Engineer: The target is a DUF3168 domain-containing protein from a Methylobacteriaceae bacterium, with this sequence: MIVDDATLDWLAALRAHLVADAALASIVGTDPASGAVKIFNRPPAHTALPYISFGDTAQRAFSTSDSYGQEILVDVHCWAMRQSDGNQSSATGTARQMMARVEAVVHMQPDLSGDRPALTIAGRNLLLAQVVERSQLVLDPDGETNHGYLRIAALIGHG

The starting design is a nanobody: QVQLVESGGGLAQAGGSLRLSCAASGRTSSIKSMAWFRQPPGKEREFVAAGFFSLGREYYADSVKGRFTISRDNAKNTVYLQMNSLKPEDTAVYYCAAGRKYIVGFEDLYDYWGQGTQVTVSS

In silico complex, binder last:
Amino acid sequence: MIVDDATLDWLAALRAHLVADAALASIVGTDPASGAVKIFNRPPAHTALPYISFGDTAQRAFSTSDSYGQEILVDVHCWAMRQSDGNQSSATGTARQMMARVEAVVHMQPDLSGDRPALTIAGRNLLLAQVVERSQLVLDPDGETNHGYLRIAALIGHG
Amino acid sequence: QVQLVESGGGLAQAGGSLRLSCAASGRTSSIKSMAWFRQPPGKEREFVAAGFFSLGREYYADSVKGRFTISRDNAKNTVYLQMNSLKPEDTAVYYCAAGRKYIVGFEDLYDYWGQGTQVTVSS
């Protein structure tokens, strides 16, 4: 079965939601050339650490008893300098902080005061968003970049 | 850890029915999704059905919608796949899977797998 693939809408909604989080924006900072928070679908060449980028996606359709839907995965990559993460045993390293904050933002429930907006996808029925995998942090071959990713799933209904 | 054991496979005629069972044991309270996958002869394993039973939600591959039903016996940690109106193309090894996250069809995200039970549907 083929459904109207929501992957691009999911990526746009997830990026907008992450950018709106002040704590995460403070951790990653802004690109001096554009002024944009450093959360990218595709980072500009030579983007200074730290930053977040999106990676691989996957989409599958499914049926319910009376309708259809889709399940979409997206990888969210966190990149930081090794020096900014402290020693490897530290829980306060920048890459670890970025991953923890992304997960917290994805899992936050909206509150009744409206202070924490819901994660929504314009024109779609987002049923659930959750982190489904967390990588360990690894050093890139340059020996200076700590890197990890979160795999985030969206469950989207048709109707 | 969680162990999954399938049963109820066998031979059926086209148009017939079978009911598969998947008994879960161990630390089952962490399970959020139970699913059935199948591997037809010479083909890759494919999604059949999944249930998020705490949320009352059930999902199916299009090829089995309306013919197969996934359910759970809340008292027994057992998930069932009721297979009606069987077709020869339903012939496969059927696997039960369980996940600690709400996953529908991405098999590599399931944490626990059974050993499989053969279903053969003859014309």
């Amino acid at each position: 079965m083929i459904v109207d693939d929501a992957t691009l809408d999911w990526l746009a909604a997830l990026r907008a939601h992450l950018v709106a989080d002040a704590a995460l924006a403070s951790i990653v900072g802004t690109d001096p050339a554009s002024g944009a928070v450093k959360i990218f679908n595709r980072p500009p060449a030579h983007t200074a650490l730290p930053y977040i980028s999106f990676g691989d996606t996957a989409q599958r359709a499914f049926s319910t008893s009376d309708s259809y839907g889709q399940e979409i995965l997206v990888d969210v990559h966190c990149w930081a300098m090794r020096q900014s993460d402290g020693n490897q045993s530290s829980a306060t390293g920048t890459a670890r902080q970025m991953m923890a904050r992304v997960e917290a933002v994805v899992h936050m429930q909206p509150d009744l005061s409206g202070d924490r907006p819901a994660l929504t996808i314009a024109g779609r029925n987002l049923l659930l968003a959750q982190v489904v995998e967390r990588s360990q942090l690894v050093l890139d071959p340059d020996g200076e970049t700590n890197h990890g990713y979160l795999r985030i799933a969206a469950l989207i209904g048709h109707g | 850890q969680v162990q999954l054991v399938e049963s109820g496979g066998g031979l059926a005629q086209a148009g017939g029915s079978l009911r598969l069972s998947c008994a879960a044991s161990g630390r089952t309270s962490s399970i959020k999704s139970m699913a059935w996958f199948r591997q037809p002869p010479g083909k890759e394993r494919e999604f059949v059905a999944a249930g998020f039973f705490s949320l009352g939600r059930e999902y199916y591959a299009d090829s089995v919608k309306g013919r197969f039903t996934i359910s759970r016996d809340n008292a027994k940690n057992t998930v069932y796949l009721q297979m009606n109106s069987l077709k020869p193309e339903d012939t496969a090894v059927y696997y039960c899977a369980a996940g600690r996250k709400y996953i529908v069809g991405f098999e590599d995200l399931y944490d626990y797998w059974g050993q499989g039970t053969q279903v053969t549907v003859s014309s």

How does it sit on the target?

Analyst: Every structure and binding outcome here is computed, with nothing measured. Numbering is sequential along each chain, not by an antibody scheme.

The binder's CDR3 lies across the target's strands, making contact through K101 to F106 and through L109. Its backbone forms hydrogen bonds with target Q130 and E71. In CDR2, F52 rests on target L155, and Y59 on target F62 and T64. From the framework, Y60 pairs backbone to backbone with target S63, K65 reaches the adjoining loop, and D62 meets target M1.

Engineer: The first step is F106S. Binder F106 lies against target A58, Q59, R60, E71 and L73. Would the mutation compromise the binder's hold?

Analyst: Yes, the predicted hold weakens. Serine keeps no steady contact with the target, and the nanobody adopts a different pose. A small polar group probably cannot replace the ring's broad cover of the strands. The starting design remains the reference, meaning the best design so far.

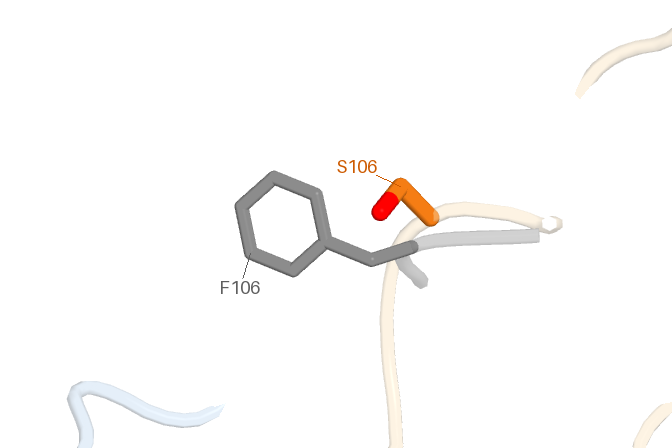
F106S with the old binder laid onto the new pose, old side chain gray and new one orange; target residues are blue in close-ups, but none is near enough to draw here. In every panel, a dashed line is a polar contact in that particular model; the text goes by what most predictions agree on, which may be fewer bonds.

Engineer: Binder K101 touches target V132 and sits near target R134. How would you characterise the effect of K101N?

Analyst: Favourable: predicted binding improves. Asparagine keeps the V132 contact without placing a positive charge beside the positive R134, so relief of that repulsion is the likely reason. K101N joins the reference.

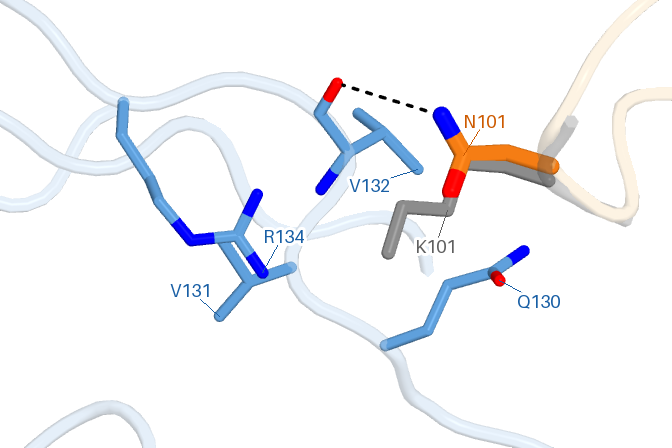
K101N with target Q130, V131, V132 and R134.

Engineer: Binder G105 has a backbone hydrogen bond to target E71. Would G105L be a gain or a loss?

Analyst: A large predicted loss. Leucine keeps that bond, adds a backbone bond to target R60, and lies against R60, A61, F62 and E71. Elsewhere, though, binder V104 loses target F62 and binder D62 loses target M1. Making room for the bulky side chain may shift the rest of the interface, so added local contacts need not mean a better design.

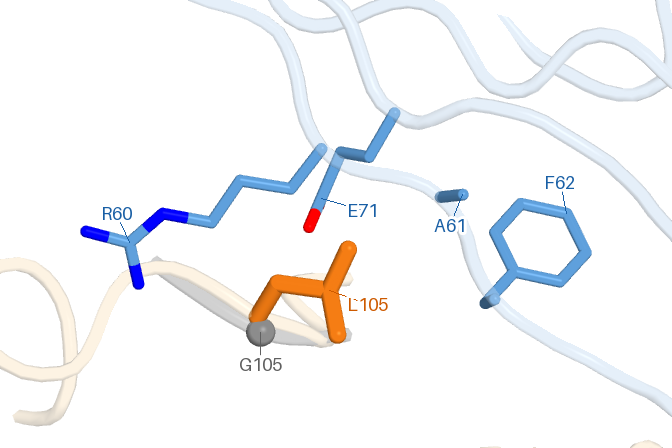
G105L with target R60, A61, F62 and E71.

Engineer: In the reference, Y59 of CDR2 rests on target F62, T64 and L155. Evaluate Y59Q: better binder, worse binder, or equivalent?

Analyst: A far worse binder, by prediction. The variant cannot be placed on the target with confidence, so there are no new contacts to read. Flexible, polar glutamine is probably a poor substitute for a flat ring on this largely nonpolar patch.

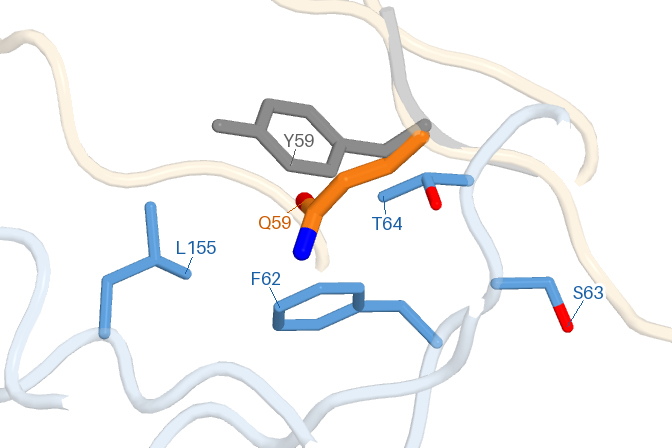
Y59Q laid onto the earlier design's pose, with target F62, S63, T64 and L155.

Engineer: Back in CDR3, L109 touches target L73. Does the L109Y variant hold on as well as the reference?

Analyst: No, it is expected to hold on much less well, and no dependable pose emerges. Leucine against leucine is a compact hydrophobic match, and tyrosine's longer, rigid side chain may not fit the same space.

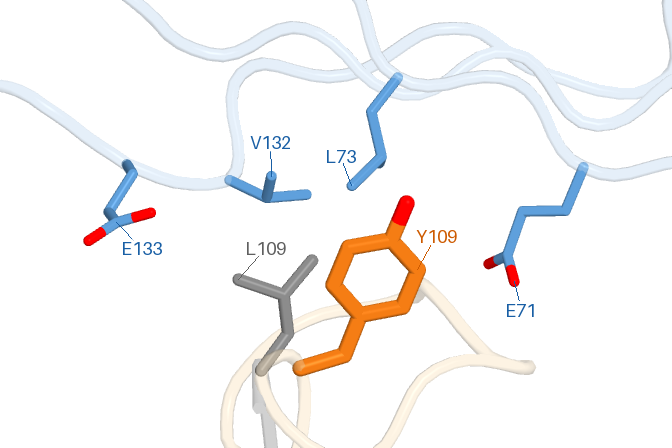
L109Y laid onto the earlier design's pose, with target E71, L73, V132 and E133.

Engineer: Suppose L109W goes in, replacing that same contact with target L73. What happens to binding?

Analyst: Predicted binding falls sharply, and the placement is again uncertain. Tryptophan offers plenty of hydrophobic surface, which suggests that size and shape matter here too. The reference keeps L109.

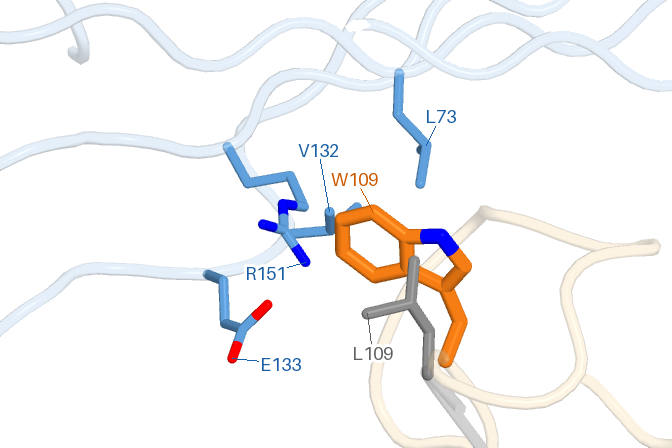
L109W laid onto the earlier design's pose, with target L73, V132, E133 and R151.

Engineer: Would F106W compromise the hold? It enlarges the binder ring that covers target A58, Q59, R60, E71 and L73.

Analyst: Unlikely; the modelled hold stays about the same. Tryptophan covers the same residues and adds a hydrogen bond to E71, while binder Y59 loses target L155 and binder V104 loses target F62. The gain and losses may offset each other. The reference keeps F106.

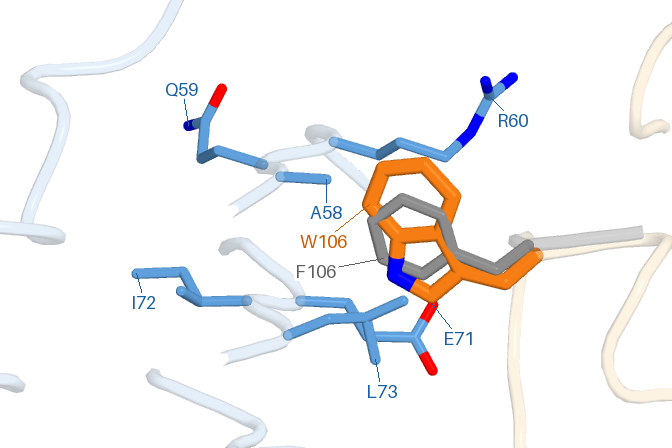
F106W with target A58, Q59, R60, E71, I72 and L73.

Engineer: Binder I103 sits against target V132. Is I103L a gain or a loss?

Analyst: A large loss in computed binding. The nanobody takes a different pose, with leucine against target S135, Q136, V138 and Y149. Isoleucine branches right next to the backbone and favours an extended chain, so it may help set the shape of CDR3. Even a swap between isomers can be disruptive.

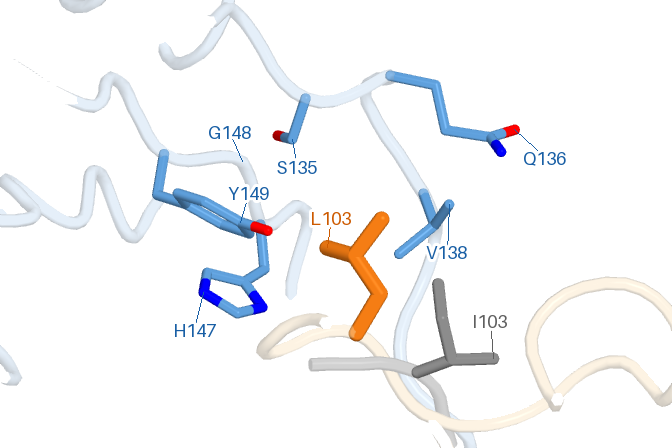
I103L with the old binder laid onto the new pose, showing target S135, Q136, V138, H147, G148 and Y149.

Engineer: How would you characterise F106L, which puts an aliphatic side chain where the binder's ring meets target A58 to R60, E71 and L73?

Analyst: Strongly unfavourable: predicted binding suffers, and the variant finds no reliable pose. Taken with serine and tryptophan, this suggests that the patch needs a broad aromatic face, and that being hydrophobic is not enough.

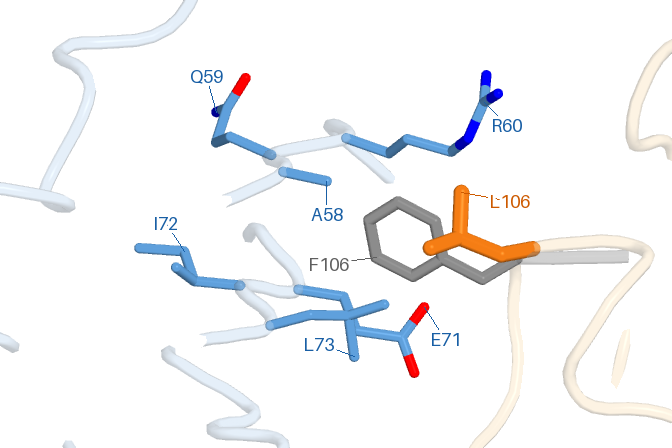
F106L laid onto the earlier design's pose, with target A58, Q59, R60, E71, I72 and L73.

Engineer: Binder G105 still offers just its backbone bond to target E71. Is G105A better, worse or equivalent?

Analyst: A better binder, as modelled. Alanine keeps the bond and gains a contact with target R60, although binder Y59 loses target L155. A methyl group plausibly fills a gap too small for leucine, and it may also stiffen the loop. The reference now carries K101N/G105A.

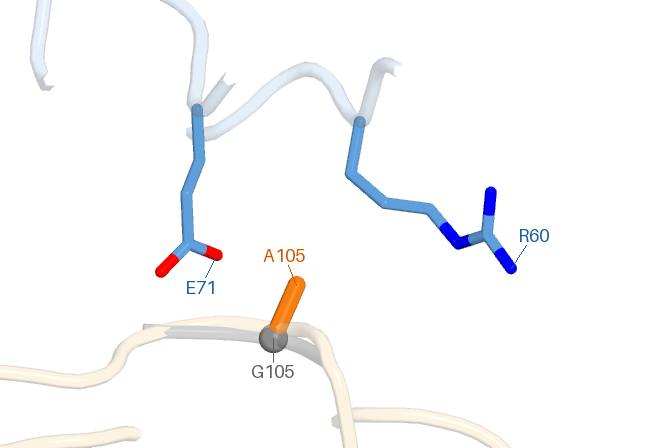
G105A with target R60 and E71.

Engineer: Binder Y102 lies on target L128 and Q130, and its backbone bonds to Q130. Does Y102L hold on as well?

Analyst: Yes, about as well in the prediction. Leucine keeps the L128 contact and the backbone bond but no longer lies against Q130, so that part of the ring's contact seems dispensable. With no clear gain, Y102 stays.

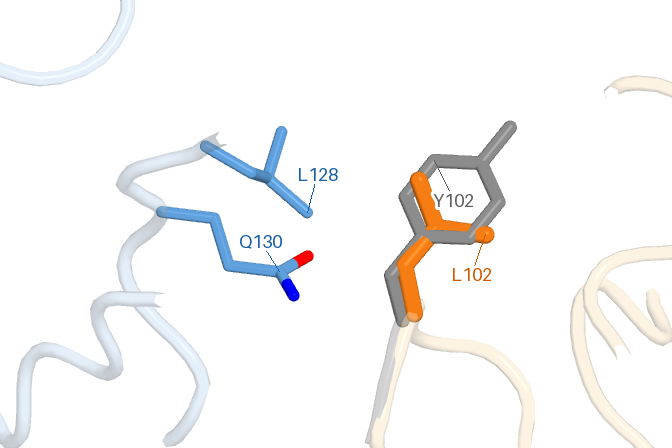
Y102L with target L128 and Q130.

Engineer: D108 in CDR3 has no consistent contact with the target. What happens to binding with D108E?

Analyst: Predicted binding stays put. The longer glutamate only grazes target L73, and the charge is unchanged, so the interface probably feels little difference. The mutation is not carried forward.

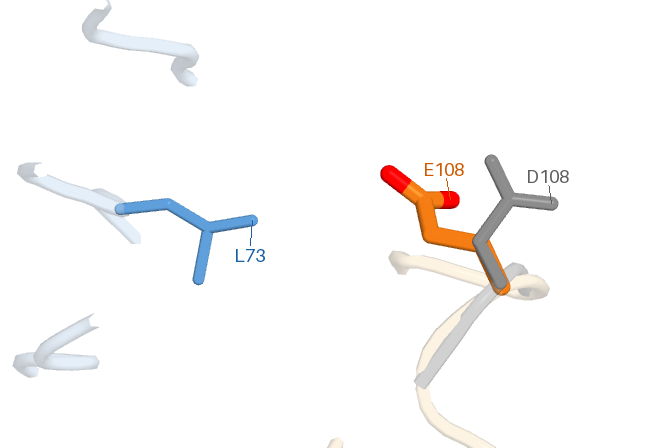
D108E with target L73.

Engineer: Y102G removes the binder side chain that meets target L128 and Q130. Would that compromise the hold?

Analyst: Yes, the predicted hold is much weaker. The backbone bond to Q130 survives, but position 102 no longer touches L128, and a new contact there from binder F52 apparently does not compensate. Since leucine is tolerated, the likely cost is the missing side chain on L128, perhaps along with a floppier loop.

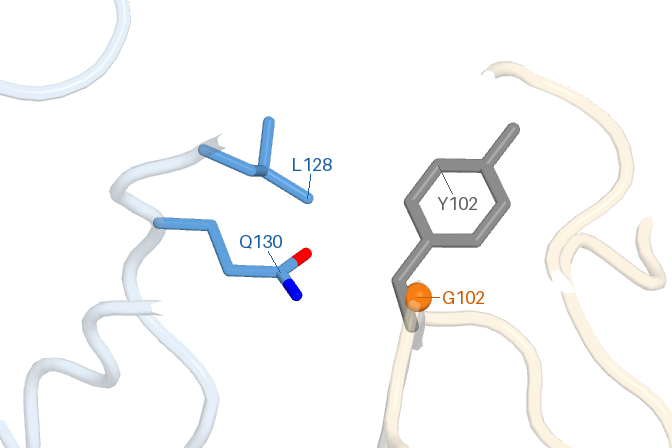
Y102G with target L128 and Q130.

Engineer: How would you characterise Y102H, with a smaller, more polar ring replacing the tyrosine on target L128 and Q130?

Analyst: Neutral: computed binding is essentially unaltered. Like leucine, histidine keeps the L128 contact and the backbone bond to Q130. That supports the idea that reaching L128 matters more than the exact chemistry. The reference retains Y102.

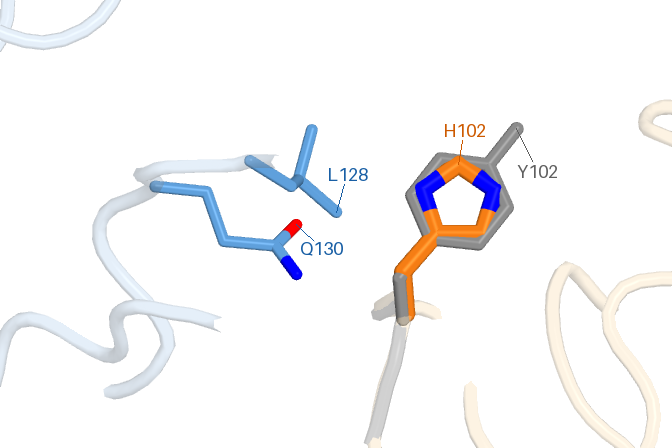
Y102H with target L128 and Q130.

Engineer: Now take F106W with A105 beside it. Binder F106 still covers target A58, Q59, R60, E71 and L73. A gain or a loss?

Analyst: A predicted loss. Tryptophan touches the same residues, but the hydrogen bond it makes to E71 in the G105 background is absent. Alanine may leave the larger ring less freedom to settle, though the contacts do not establish that. A mutation that is neutral in one background can cost something in another.

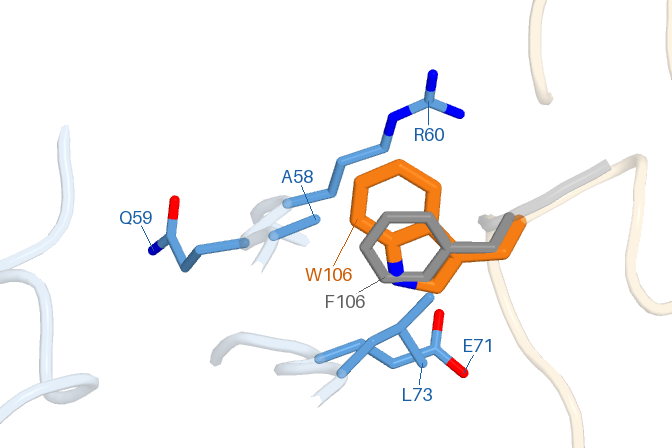
F106W with target A58, Q59, R60, E71 and L73.

Engineer: Binder L109 now touches target L73 and V132. Evaluate L109R: better, worse or equivalent?

Analyst: Far worse in predicted binding, with no trustworthy pose. Arginine brings a long, charged side chain to a nonpolar contact. As with tyrosine and tryptophan, it may simply be too large, and the charge could add a further penalty.

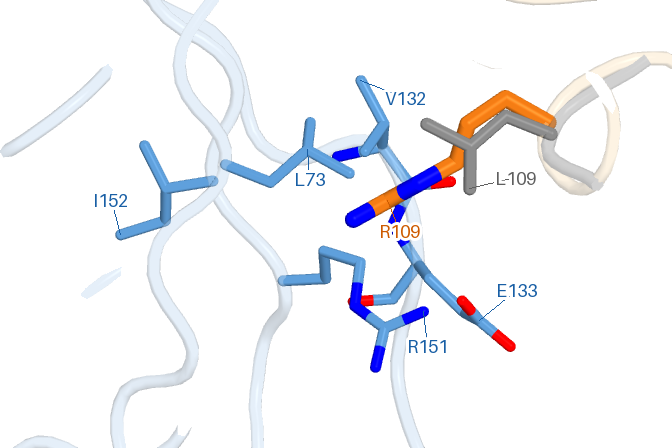
L109R laid onto the earlier design's pose, with target L73, V132, E133, R151 and I152.

Engineer: Which design comes out best overall?

Analyst: K101N/G105A, which has a confidently modelled interface and is predicted to bind far better than the start. In this design, N101 also forms a hydrogen bond to the backbone of target V132. Its sequence is: QVQLVESGGGLAQAGGSLRLSCAASGRTSSIKSMAWFRQPPGKEREFVAAGFFSLGREYYADSVKGRFTISRDNAKNTVYLQMNSLKPEDTAVYYCAAGRNYIVAFEDLYDYWGQGTQVTVSS

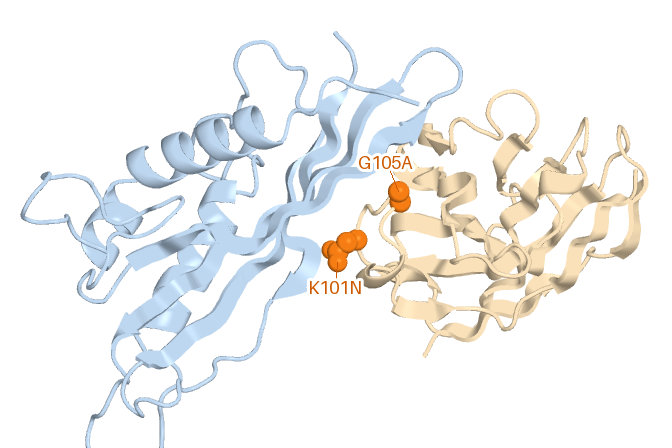
The whole final complex, target pale blue and binder pale orange, with the side chains changed by K101N/G105A as orange spheres.

Engineer: So what does this target want from a binder?

Analyst: The predictions favour a CDR3 that bonds through its backbone to target E71 and Q130 and lays closely fitting side chains on the strands. That means an aromatic ring at binder 106, preferably phenylalanine, isoleucine at 103 against target V132, and leucine at 109 against target L73. In CDR2, they favour keeping Y59 on target F62 and T64.

They also prefer neutral asparagine to lysine at binder 101, near target R134, and a small alanine at 105 against target R60. Position 102 is more permissive, since tyrosine, leucine and histidine all reach target L128, and 108 accepts either acidic residue.

The changes they disfavour are a bulky leucine at 105, large aromatics or arginine at 109, glycine at 102, altered branching at 103, and loss of the ring at 59 or 106.